Student: The target is a DUF3775 domain-containing protein from Legionellaceae: MLNIDTETICDLLDKARQFQAKEEVSFPEETAEMDSLYVLADHQDDPVYQEVVEYIDDLRPDQQATLVALMYLGRGDYSQDEWEDAFNFAQDELTKCTGEYLLSRPSVADDIERGLNILGISYRE

The starting minibinder is: PRELRAEVFRDPADPDKAVAALRDEDGRPLGAALLPAGRNVTFRARNNVLVEYDAKTGELRAYRLPQ

Backbone model:
């Protein structure tokens, strides 16, 4: 049983997809050169972005680490039997800006959903 | 110039990069910046923001510059 209910995770993923589908949202890509750095578009006036980040800020740190670890699991950085390792790493690297970090990852919603499936947790409404 | 809140994190799949998350003077999220993890970096971002990253100490600082 995760420390965040599945319905809350589903709502967050829906809002993340809503934000990331906007045309003005762009994601940095790695380049072979260190000649420019990218900042995601200024999102001060985006109510979906603000809502998601503020909601994640209000979660307990262990809950925030669960979201990050699910993304790592869904990306394949860790296998199912390494879940505790993924959680501990996420918890050790946790910052006050976890929401910004998660939304900067273009596949975050798909990765978290995949992480839930790997753990055998049904992601359905 | 007014100092902004900035945090840096890395992920296990991209150890050569760090993500800097930025917030405005009121604590509202501005977005994120991609940084090379192993180099000192200073740059101007959009919205008149100066970002400074010290790879040796891991310190990240950001400032809103006057227009």
């Amino acid at each position: 049983m995760l420390n965040i209910d599945t319905e809350t995770i589903c709502d967050l993923l829906d809002k993340a997809r809503q934000f990331q589908a906007k045309e003005e949202v762009s994601f940095p890509e790695e380049t072979a050169e260190m000649d420019s750095l990218y900042v995601l578009a200024d999102h001060q006036d985006d109510p979906v972005y603000q809502e998601v980040v503020e909601y994640i800020d209000d979660l307990r740190p262990d809950q925030q680490a669960t979201l990050v670890a699910l993304m790592y699991l869904g990306r394949g950085d860790y296998s199912q039997d390494e879940w505790e390792d993924a959680f501990n790493f996420a918890q050790d690297e946790l910052t006050k800006c976890t929401g910004e970090y998660l939304l900067s990852r273009p596949s975050v919603a798909d990765d978290i959903e995949r992480g839930l499936n790997i753990l055998g947790i049904s992601y359905r409404e | 110039p007014r100092e902004l809140r900035a945090e840096v994190f890395r992920d296990p799949a991209d150890p050569d990069k760090a993500v800097a998350a930025l917030r405005d003077e009121d604590g509202r999220p501005l977005g994120a910046a991609l940084l090379p993890a192993g180099r000192n970096v200073t740059f101007r971002a959009r919205n008149n923001v100066l970002v400074e990253y010290d790879a040796k100490t891991g310190e990240l600082r950001a400032y809103r510059l006057p227009q």

Tutor: Every structure and effect on binding here is computed rather than measured.

Student: Binder A13, in a loop, only grazes target R75 and D77. Is A13I a good idea or a bad idea?

Tutor: A good idea: predicted affinity rises sharply, making this mutant the current lead. I13 rests against target Y72, D77 and F89, and the binder shifts. The larger hydrophobic side chain probably reaches aromatic surface that alanine leaves uncovered.

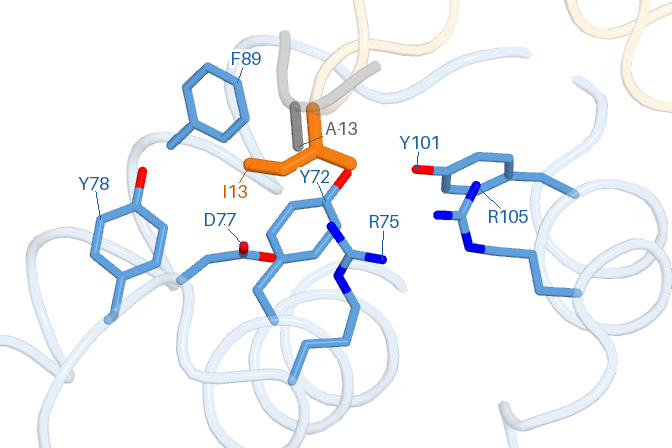
A13I near target Y72, D77 and F89, with the old binder laid onto the new pose, the old side chain gray, the new one orange and target residues blue. In every panel, a dashed line is a polar contact in that particular model; the discussion ignores those that don't recur across predictions.

Student: Binder L22 lies against target L40, while R28 brushes target Q50 and E54. In deciding what to keep, should I expect L22Y with R28A to bind worse than the current lead?

Tutor: Yes, it is predicted to be far worse. No reliable binding arrangement emerges, so there are no new contacts to read. Tyrosine may be too bulky beside target L40, but either swap could be responsible.

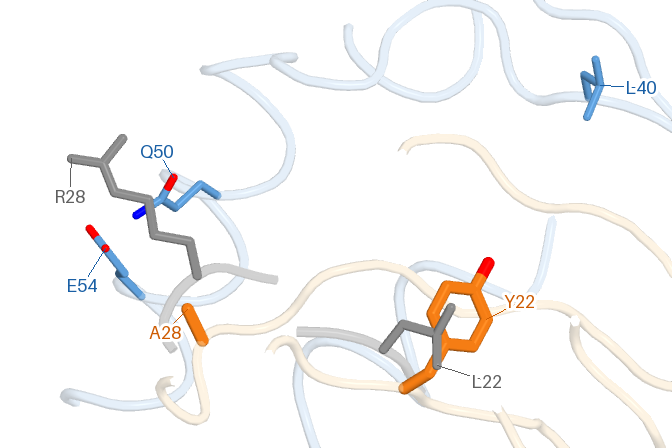
L22Y and R28A with target L40, Q50 and E54.

Student: Binder I13 touches target Y72, D77 and F89, F43 touches target L37, and R46 forms salt bridges with target E24 and D42. Is the I13Y, F43W, R46V mutant going to bind worse?

Tutor: No, about equally in the prediction, so the current lead stays. Y13 adds target Y78 to its contacts, while W43 and V46 have no lasting partners. A gain in the loop might offset losses on the fourth strand.

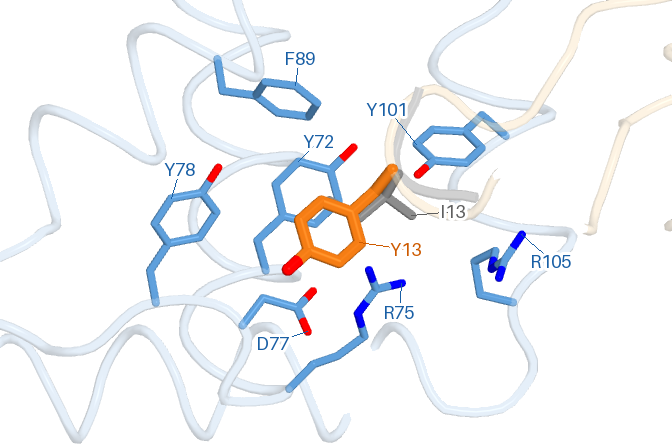
I13Y among target Y72, D77, Y78 and F89.

Student: Binder E7 meets target C97, and loop residue P29 sits against target V53, E54 and E100. Does E7F with P29H bring about stronger binding?

Tutor: No, predicted binding weakens greatly, and the binder cannot be placed with confidence. Compact, rigid proline may suit that helical surface better than histidine, though the two swaps are not separated.

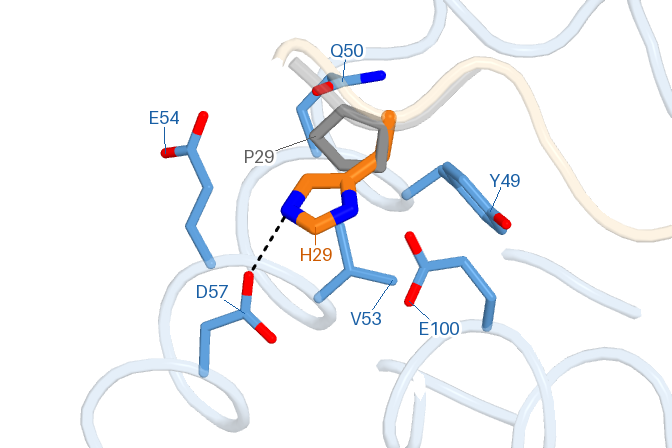
P29H near target Y49, V53, E54 and E100.

Student: Binder A20 and E52 have no stable target contacts, and R39 just reaches target A32. Would ordering A20G, R39I and E52S together give me a better binder?

Tutor: Yes, a far better one by prediction, and it becomes the current lead. G20 grazes target L40, I39 grazes target E33, and S52 stays out of contact. The binder shifts, bringing its first-strand R5, E7 and F9 against target K96, T95 and T98, respectively, while binder D11 leaves target Y101 and R105. The benefit seems to come from this repositioning.

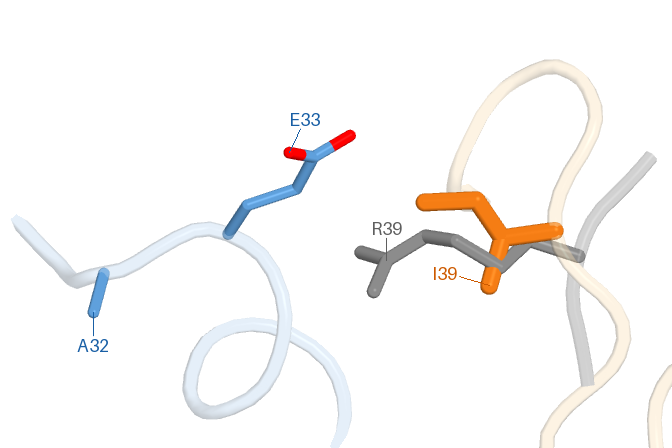
R39I beside target A32 and E33.

Student: Binder V19 leans on target Y101, and R44 skims target Y38. V19F with R44M: good idea or bad?

Tutor: A bad idea; predicted binding drops steeply. F19 touches target C97 as well as Y101, M44 has no steady partner, and binder R5 and E7 lose contacts. The larger ring may wedge the first strand away from the target.

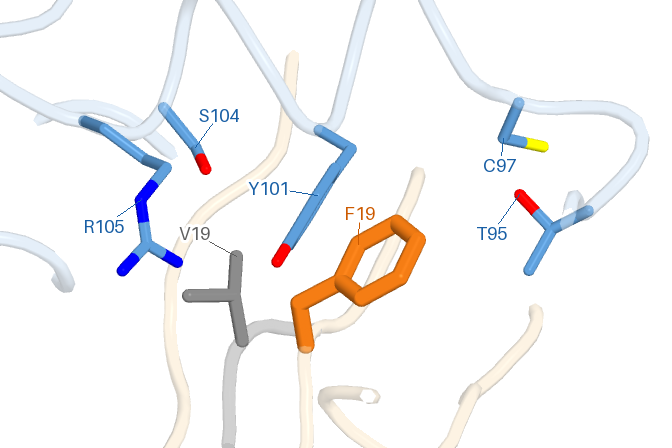
V19F near target T95, C97 and Y101.

Student: Binder R10 contacts target F89 and E93, with a backbone hydrogen bond to the latter, and binder A32 sits against target E100. Before keeping R10N with A32L, may I ask whether it should bind worse?

Tutor: Yes, far worse than the current lead in the prediction, with no dependable complex. Leucine might crowd a space suited to alanine, or asparagine might be too short to replace arginine's contacts.

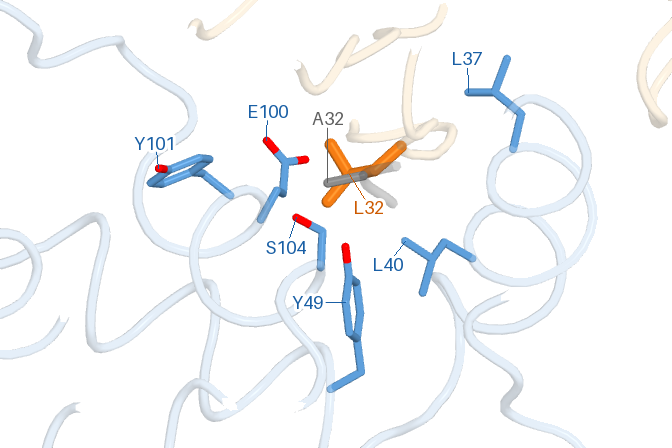
A32L among target L40, Y49, E100 and Y101.

Student: Binder I13 now touches target D77, and I39 lightly meets target E33. Is I13A with I39P going to bind worse?

Tutor: Yes, much worse, as modelled. A13 touches target Y72, P39 has no lasting contact, and the first strand gives up its recent gains. This fits the earlier advantage of a longer residue at 13, although proline could also distort its own loop.

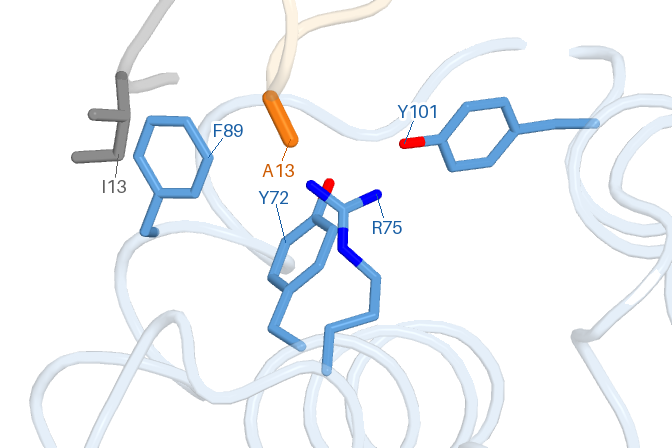
I13A near target Y72, R75 and F89, with the old binder laid onto the new pose.

Student: Binder G20, in the second strand, makes only glancing contact with target L40. Does G20A bring about stronger binding?

Tutor: No, computed binding weakens greatly. A20 has no stable contact, and the binder shifts back: its D11 regains target Y101 and R105, while its R5, E7 and F9 lose contacts. This lone reversal shows that glycine matters to the earlier three-swap gain. Even a methyl group probably obstructs the preferred seating.

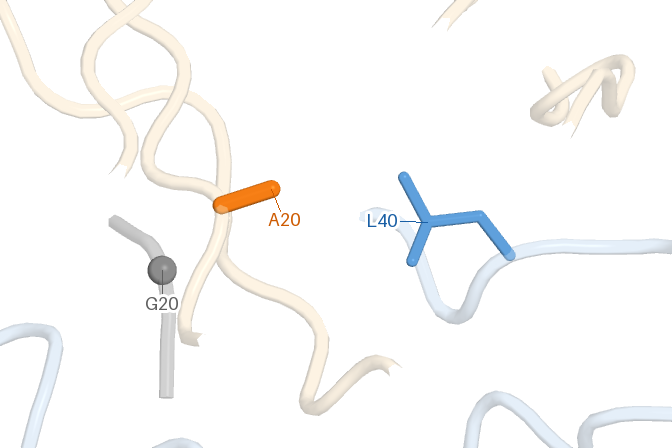
G20A beside target L40.

Student: Binder A37 sits in a loop without a steady target partner. Would ordering A37Y give me a better binder?

Tutor: No, a worse one is predicted. Y37 finds no partner either, yet binder D11 again gains contacts as the first strand loses some. The effect looks indirect, and local contacts do not explain it.

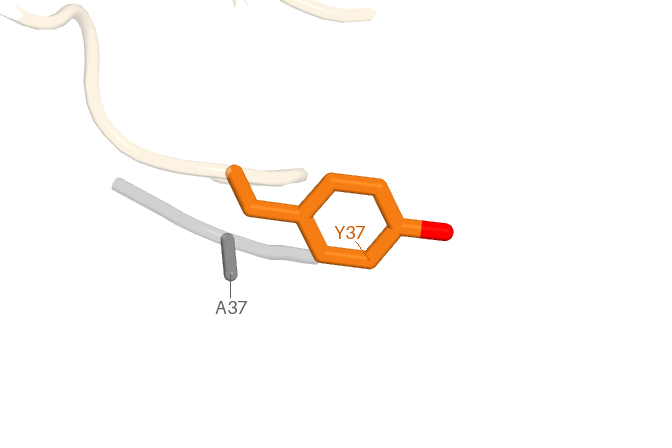
A37Y, with no target residue close enough to draw.

Student: Binder F43 touches target L37 and Y38, and R44 brushes that Y38. Binder N47 hydrogen-bonds to the backbone of target A41 and touches Q44. Are F43W, R44K and N47I together a good idea or a bad one?

Tutor: Neither, really. Predicted binding holds steady, and the current lead stays. W43 contacts target L37 and L40 and hydrogen-bonds to the L37 backbone, K44 still brushes target Y38, and I47 lies against target A41 and Q44. The new contacts may simply balance those lost.

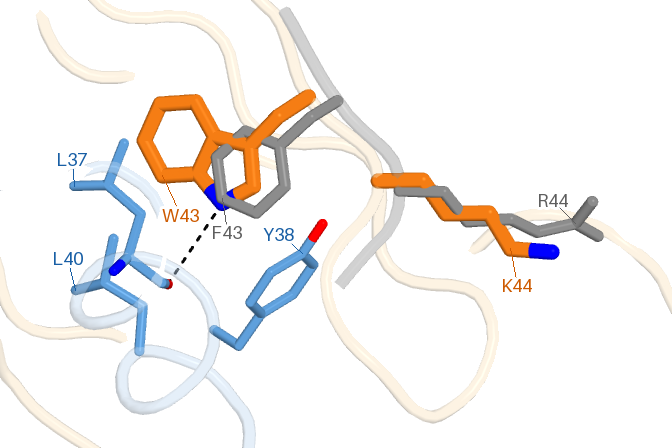
F43W and R44K with target L37, Y38 and L40.

Student: Binder F9 nestles among target T95, C97, T98 and Y101. Binder P29 meets target Y49, Q50, V53 and E100, while binder L34 grazes target L37 and R105. For choosing what to keep, should the F9V, P29K, L34Y mutant bind worse?

Tutor: Yes, far worse by prediction, with no trustworthy placement. Shrinking F9 and replacing P29 plausibly disturb two well-fitted patches at once, though no swap can be blamed individually.

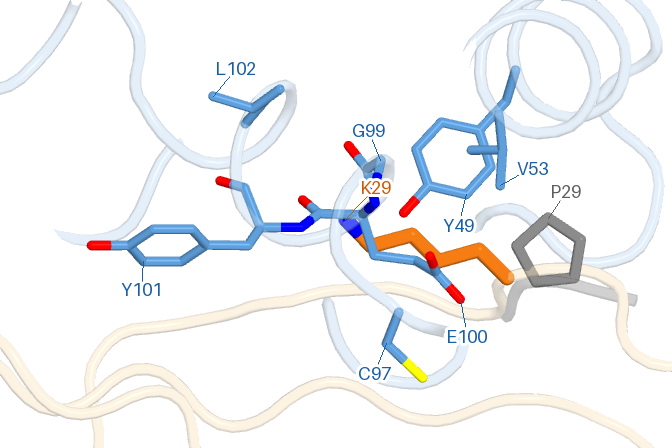
P29K near target Y49, V53 and E100, with the mutant laid onto the earlier design's pose.

Student: Binder E3 has no stable contact, and I13 rests on target D77. Is E3R with I13R going to bind worse?

Tutor: No, it is predicted to bind better, and becomes the current lead. R13 still lies against target D77, without a clear salt bridge, and R3 has no steady partner. Elsewhere, binder L30 gains a backbone hydrogen bond with target D42, and binder L34 and P36 reach target T31 and A32. Added positive charge may suit this acidic target, but neither swap earns the credit alone.

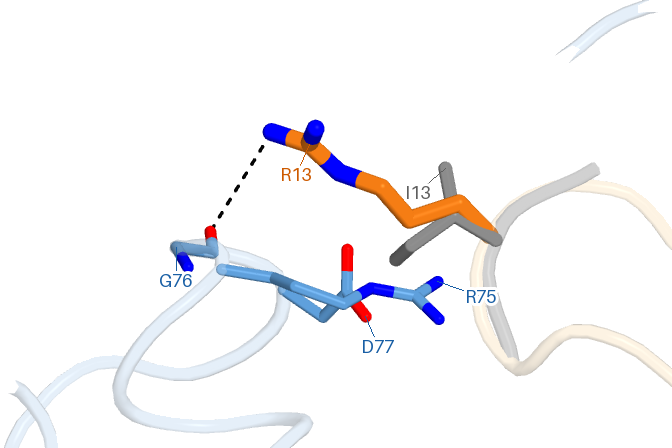
I13R beside target R75, G76 and D77.

Student: Binder R28 skims target Q50, and R64 hydrogen-bonds to target Q44. Does R28S with R64N bring about stronger binding?

Tutor: No, predicted binding weakens. S28 still skims target Q50, but N64 loses the hydrogen bond, and binder K17 loses its salt bridge to target E30. Shorter reach and reduced positive charge could both contribute.

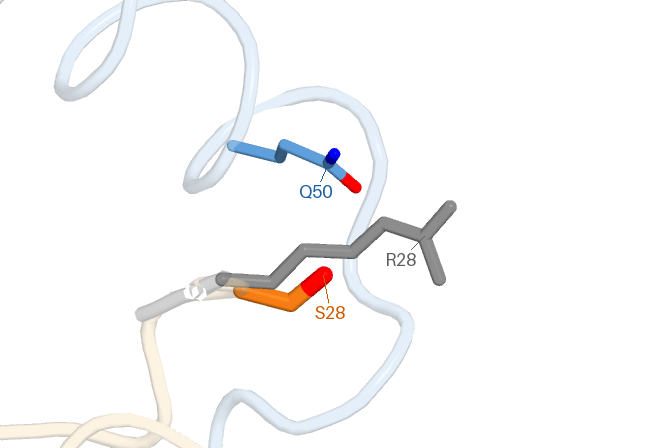
R28S beside target Q50.

Student: Binder K17 pairs with target E30 and hydrogen-bonds to the target's E29 backbone. Binder A33 touches target L40, and A45 grazes target Y38 and A41. Would ordering K17R, A33Q and A45K give me a better binder?

Tutor: No, a far worse one is expected. R17 loses its partners and sits near the like-charged target R105. Q33 meets target A41, and K45 hydrogen-bonds to the target's Y38 backbone, but binder L30 loses its bond with target D42. Repulsion and crowding are both plausible causes.

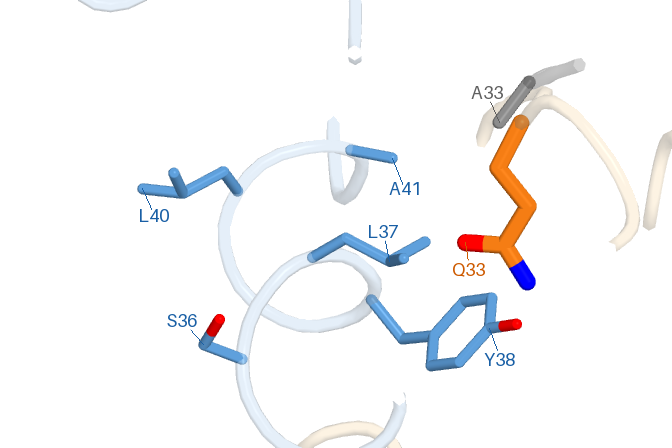
A33Q among target L37, Y38, L40 and A41.

Student: Binder L30 pairs backbone to backbone with target D42 and H43, N47 bonds to the target's A41 backbone, and both touch target Q44. L30A with N47G: good idea or bad?

Tutor: A bad idea; modelled binding falls sharply, and no convincing complex forms. Alanine can still make backbone bonds, so lost side-chain support around target Q44, or a loop loosened by glycine, seems the likelier cause.

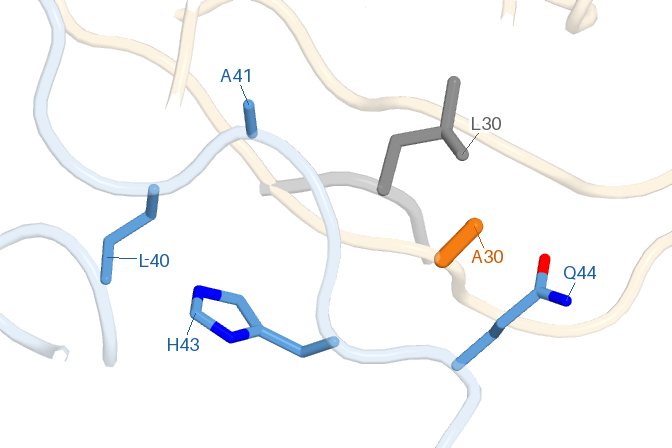
L30A near target A41, H43 and Q44.

Student: Binder P12 tucks against target Y72, D77, Y78 and F89, while A45 lightly meets target Y38 and A41. As a candidate to keep, should P12Y with A45R bind worse?

Tutor: Yes, the prediction is far worse. Y12 keeps those neighbours except target Y78, and R45 touches target A41 and forms a salt bridge with D42, but binder R5 and E7 lose contacts. The larger side chains may unseat the binder, outweighing the new charge pair.

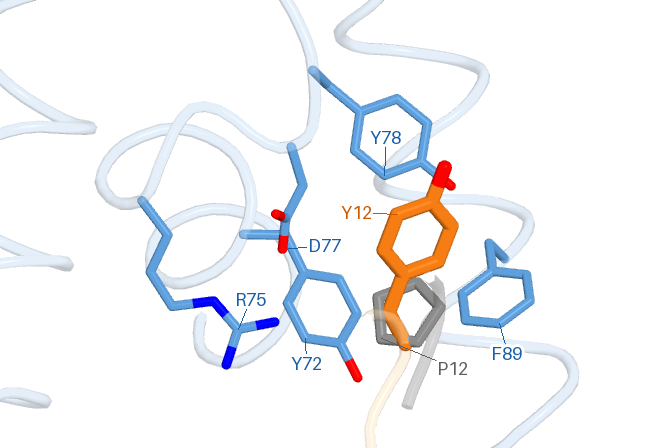
P12Y among target Y72, D77, Y78 and F89.

Student: Binder P12 and A45 start with those same contacts, and P36 rests on target A32 and L37. Is the P12R, P36W, A45W mutant going to bind worse?

Tutor: Yes, much worse in the prediction, and its position on the target is uncertain. Removing two prolines may loosen the contacting loops, while the tryptophans may not fit.

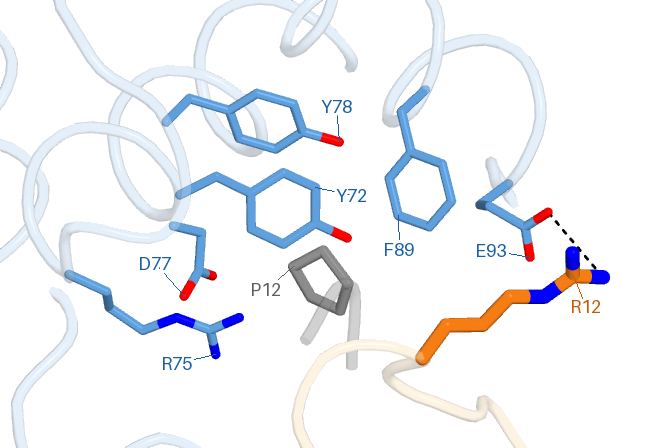
P12R near target Y72, D77, F89 and E93.

Student: Binder L22 lies against target L40, and R46 forms a salt bridge with target D42. Does L22Q with R46L bring about stronger binding?

Tutor: No, predicted binding weakens greatly, with no reliable arrangement. Both mutants that replace L22 fare badly, whereas the earlier one containing R46V holds level. That suggests the leucine contact matters, without isolating it.

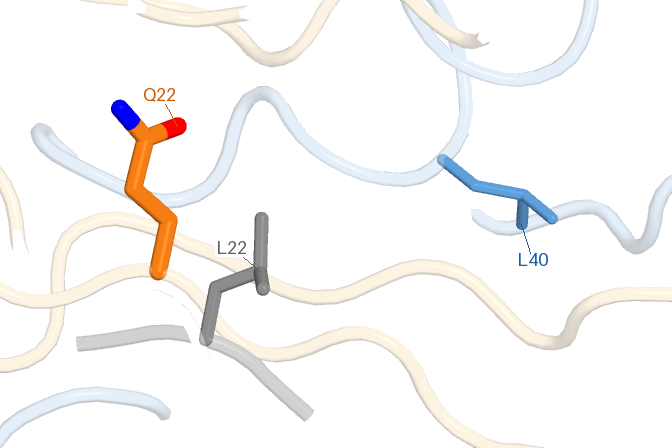
L22Q beside target L40.

Student: Which design comes out best overall?

Tutor: The one carrying E3R, A13R, A20G, R39I and E52S, predicted to bind far better than the start: PRRLRAEVFRDPRDPDKAVGALRDEDGRPLGAALLPAGINVTFRARNNVLVSYDAKTGELRAYRLPQ

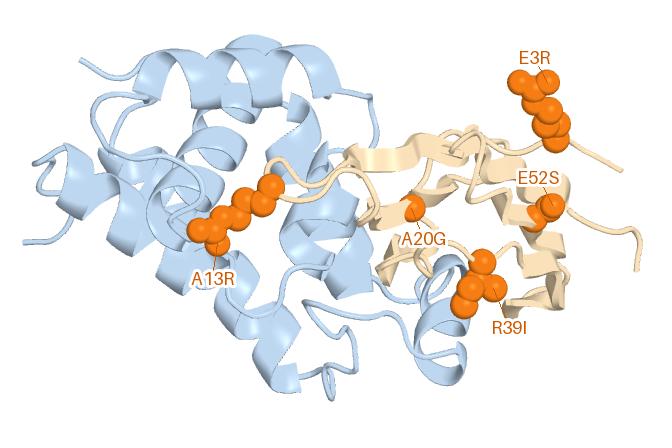
The final complex, with the target pale blue, the binder pale orange and side chains that differ from the start as orange spheres.

Student: So what does this target want from a binder?

Tutor: Single swaps give the clearest lessons: the predictions favor glycine over alanine at binder position 20, and isoleucine over alanine at 13. Tyrosine and arginine also appear acceptable at 13, near target D77, alongside other swaps.

Less directly, they favor an aromatic binder F9 against target C97 and Y101, an aliphatic L22 against target L40, and L30 beside target Q44, its backbone paired with target D42 and H43. Rigid prolines seem to suit binder position 12, by target Y72 and F89, and 29, by target Y49 and V53. Around these, the favored design sets positive charges against target acids: binder K17 with E30, R23 with D57 and E100, and R46 with D42.

The predictions lean against replacing those leucines and prolines, adding tyrosine at binder position 37, or adding bulk at 19, 32, 33 and 45, though most of that evidence comes from combined swaps. Above all, they favor keeping the binder's first strand seated along target T95 to T98, even at the cost of a salt bridge elsewhere.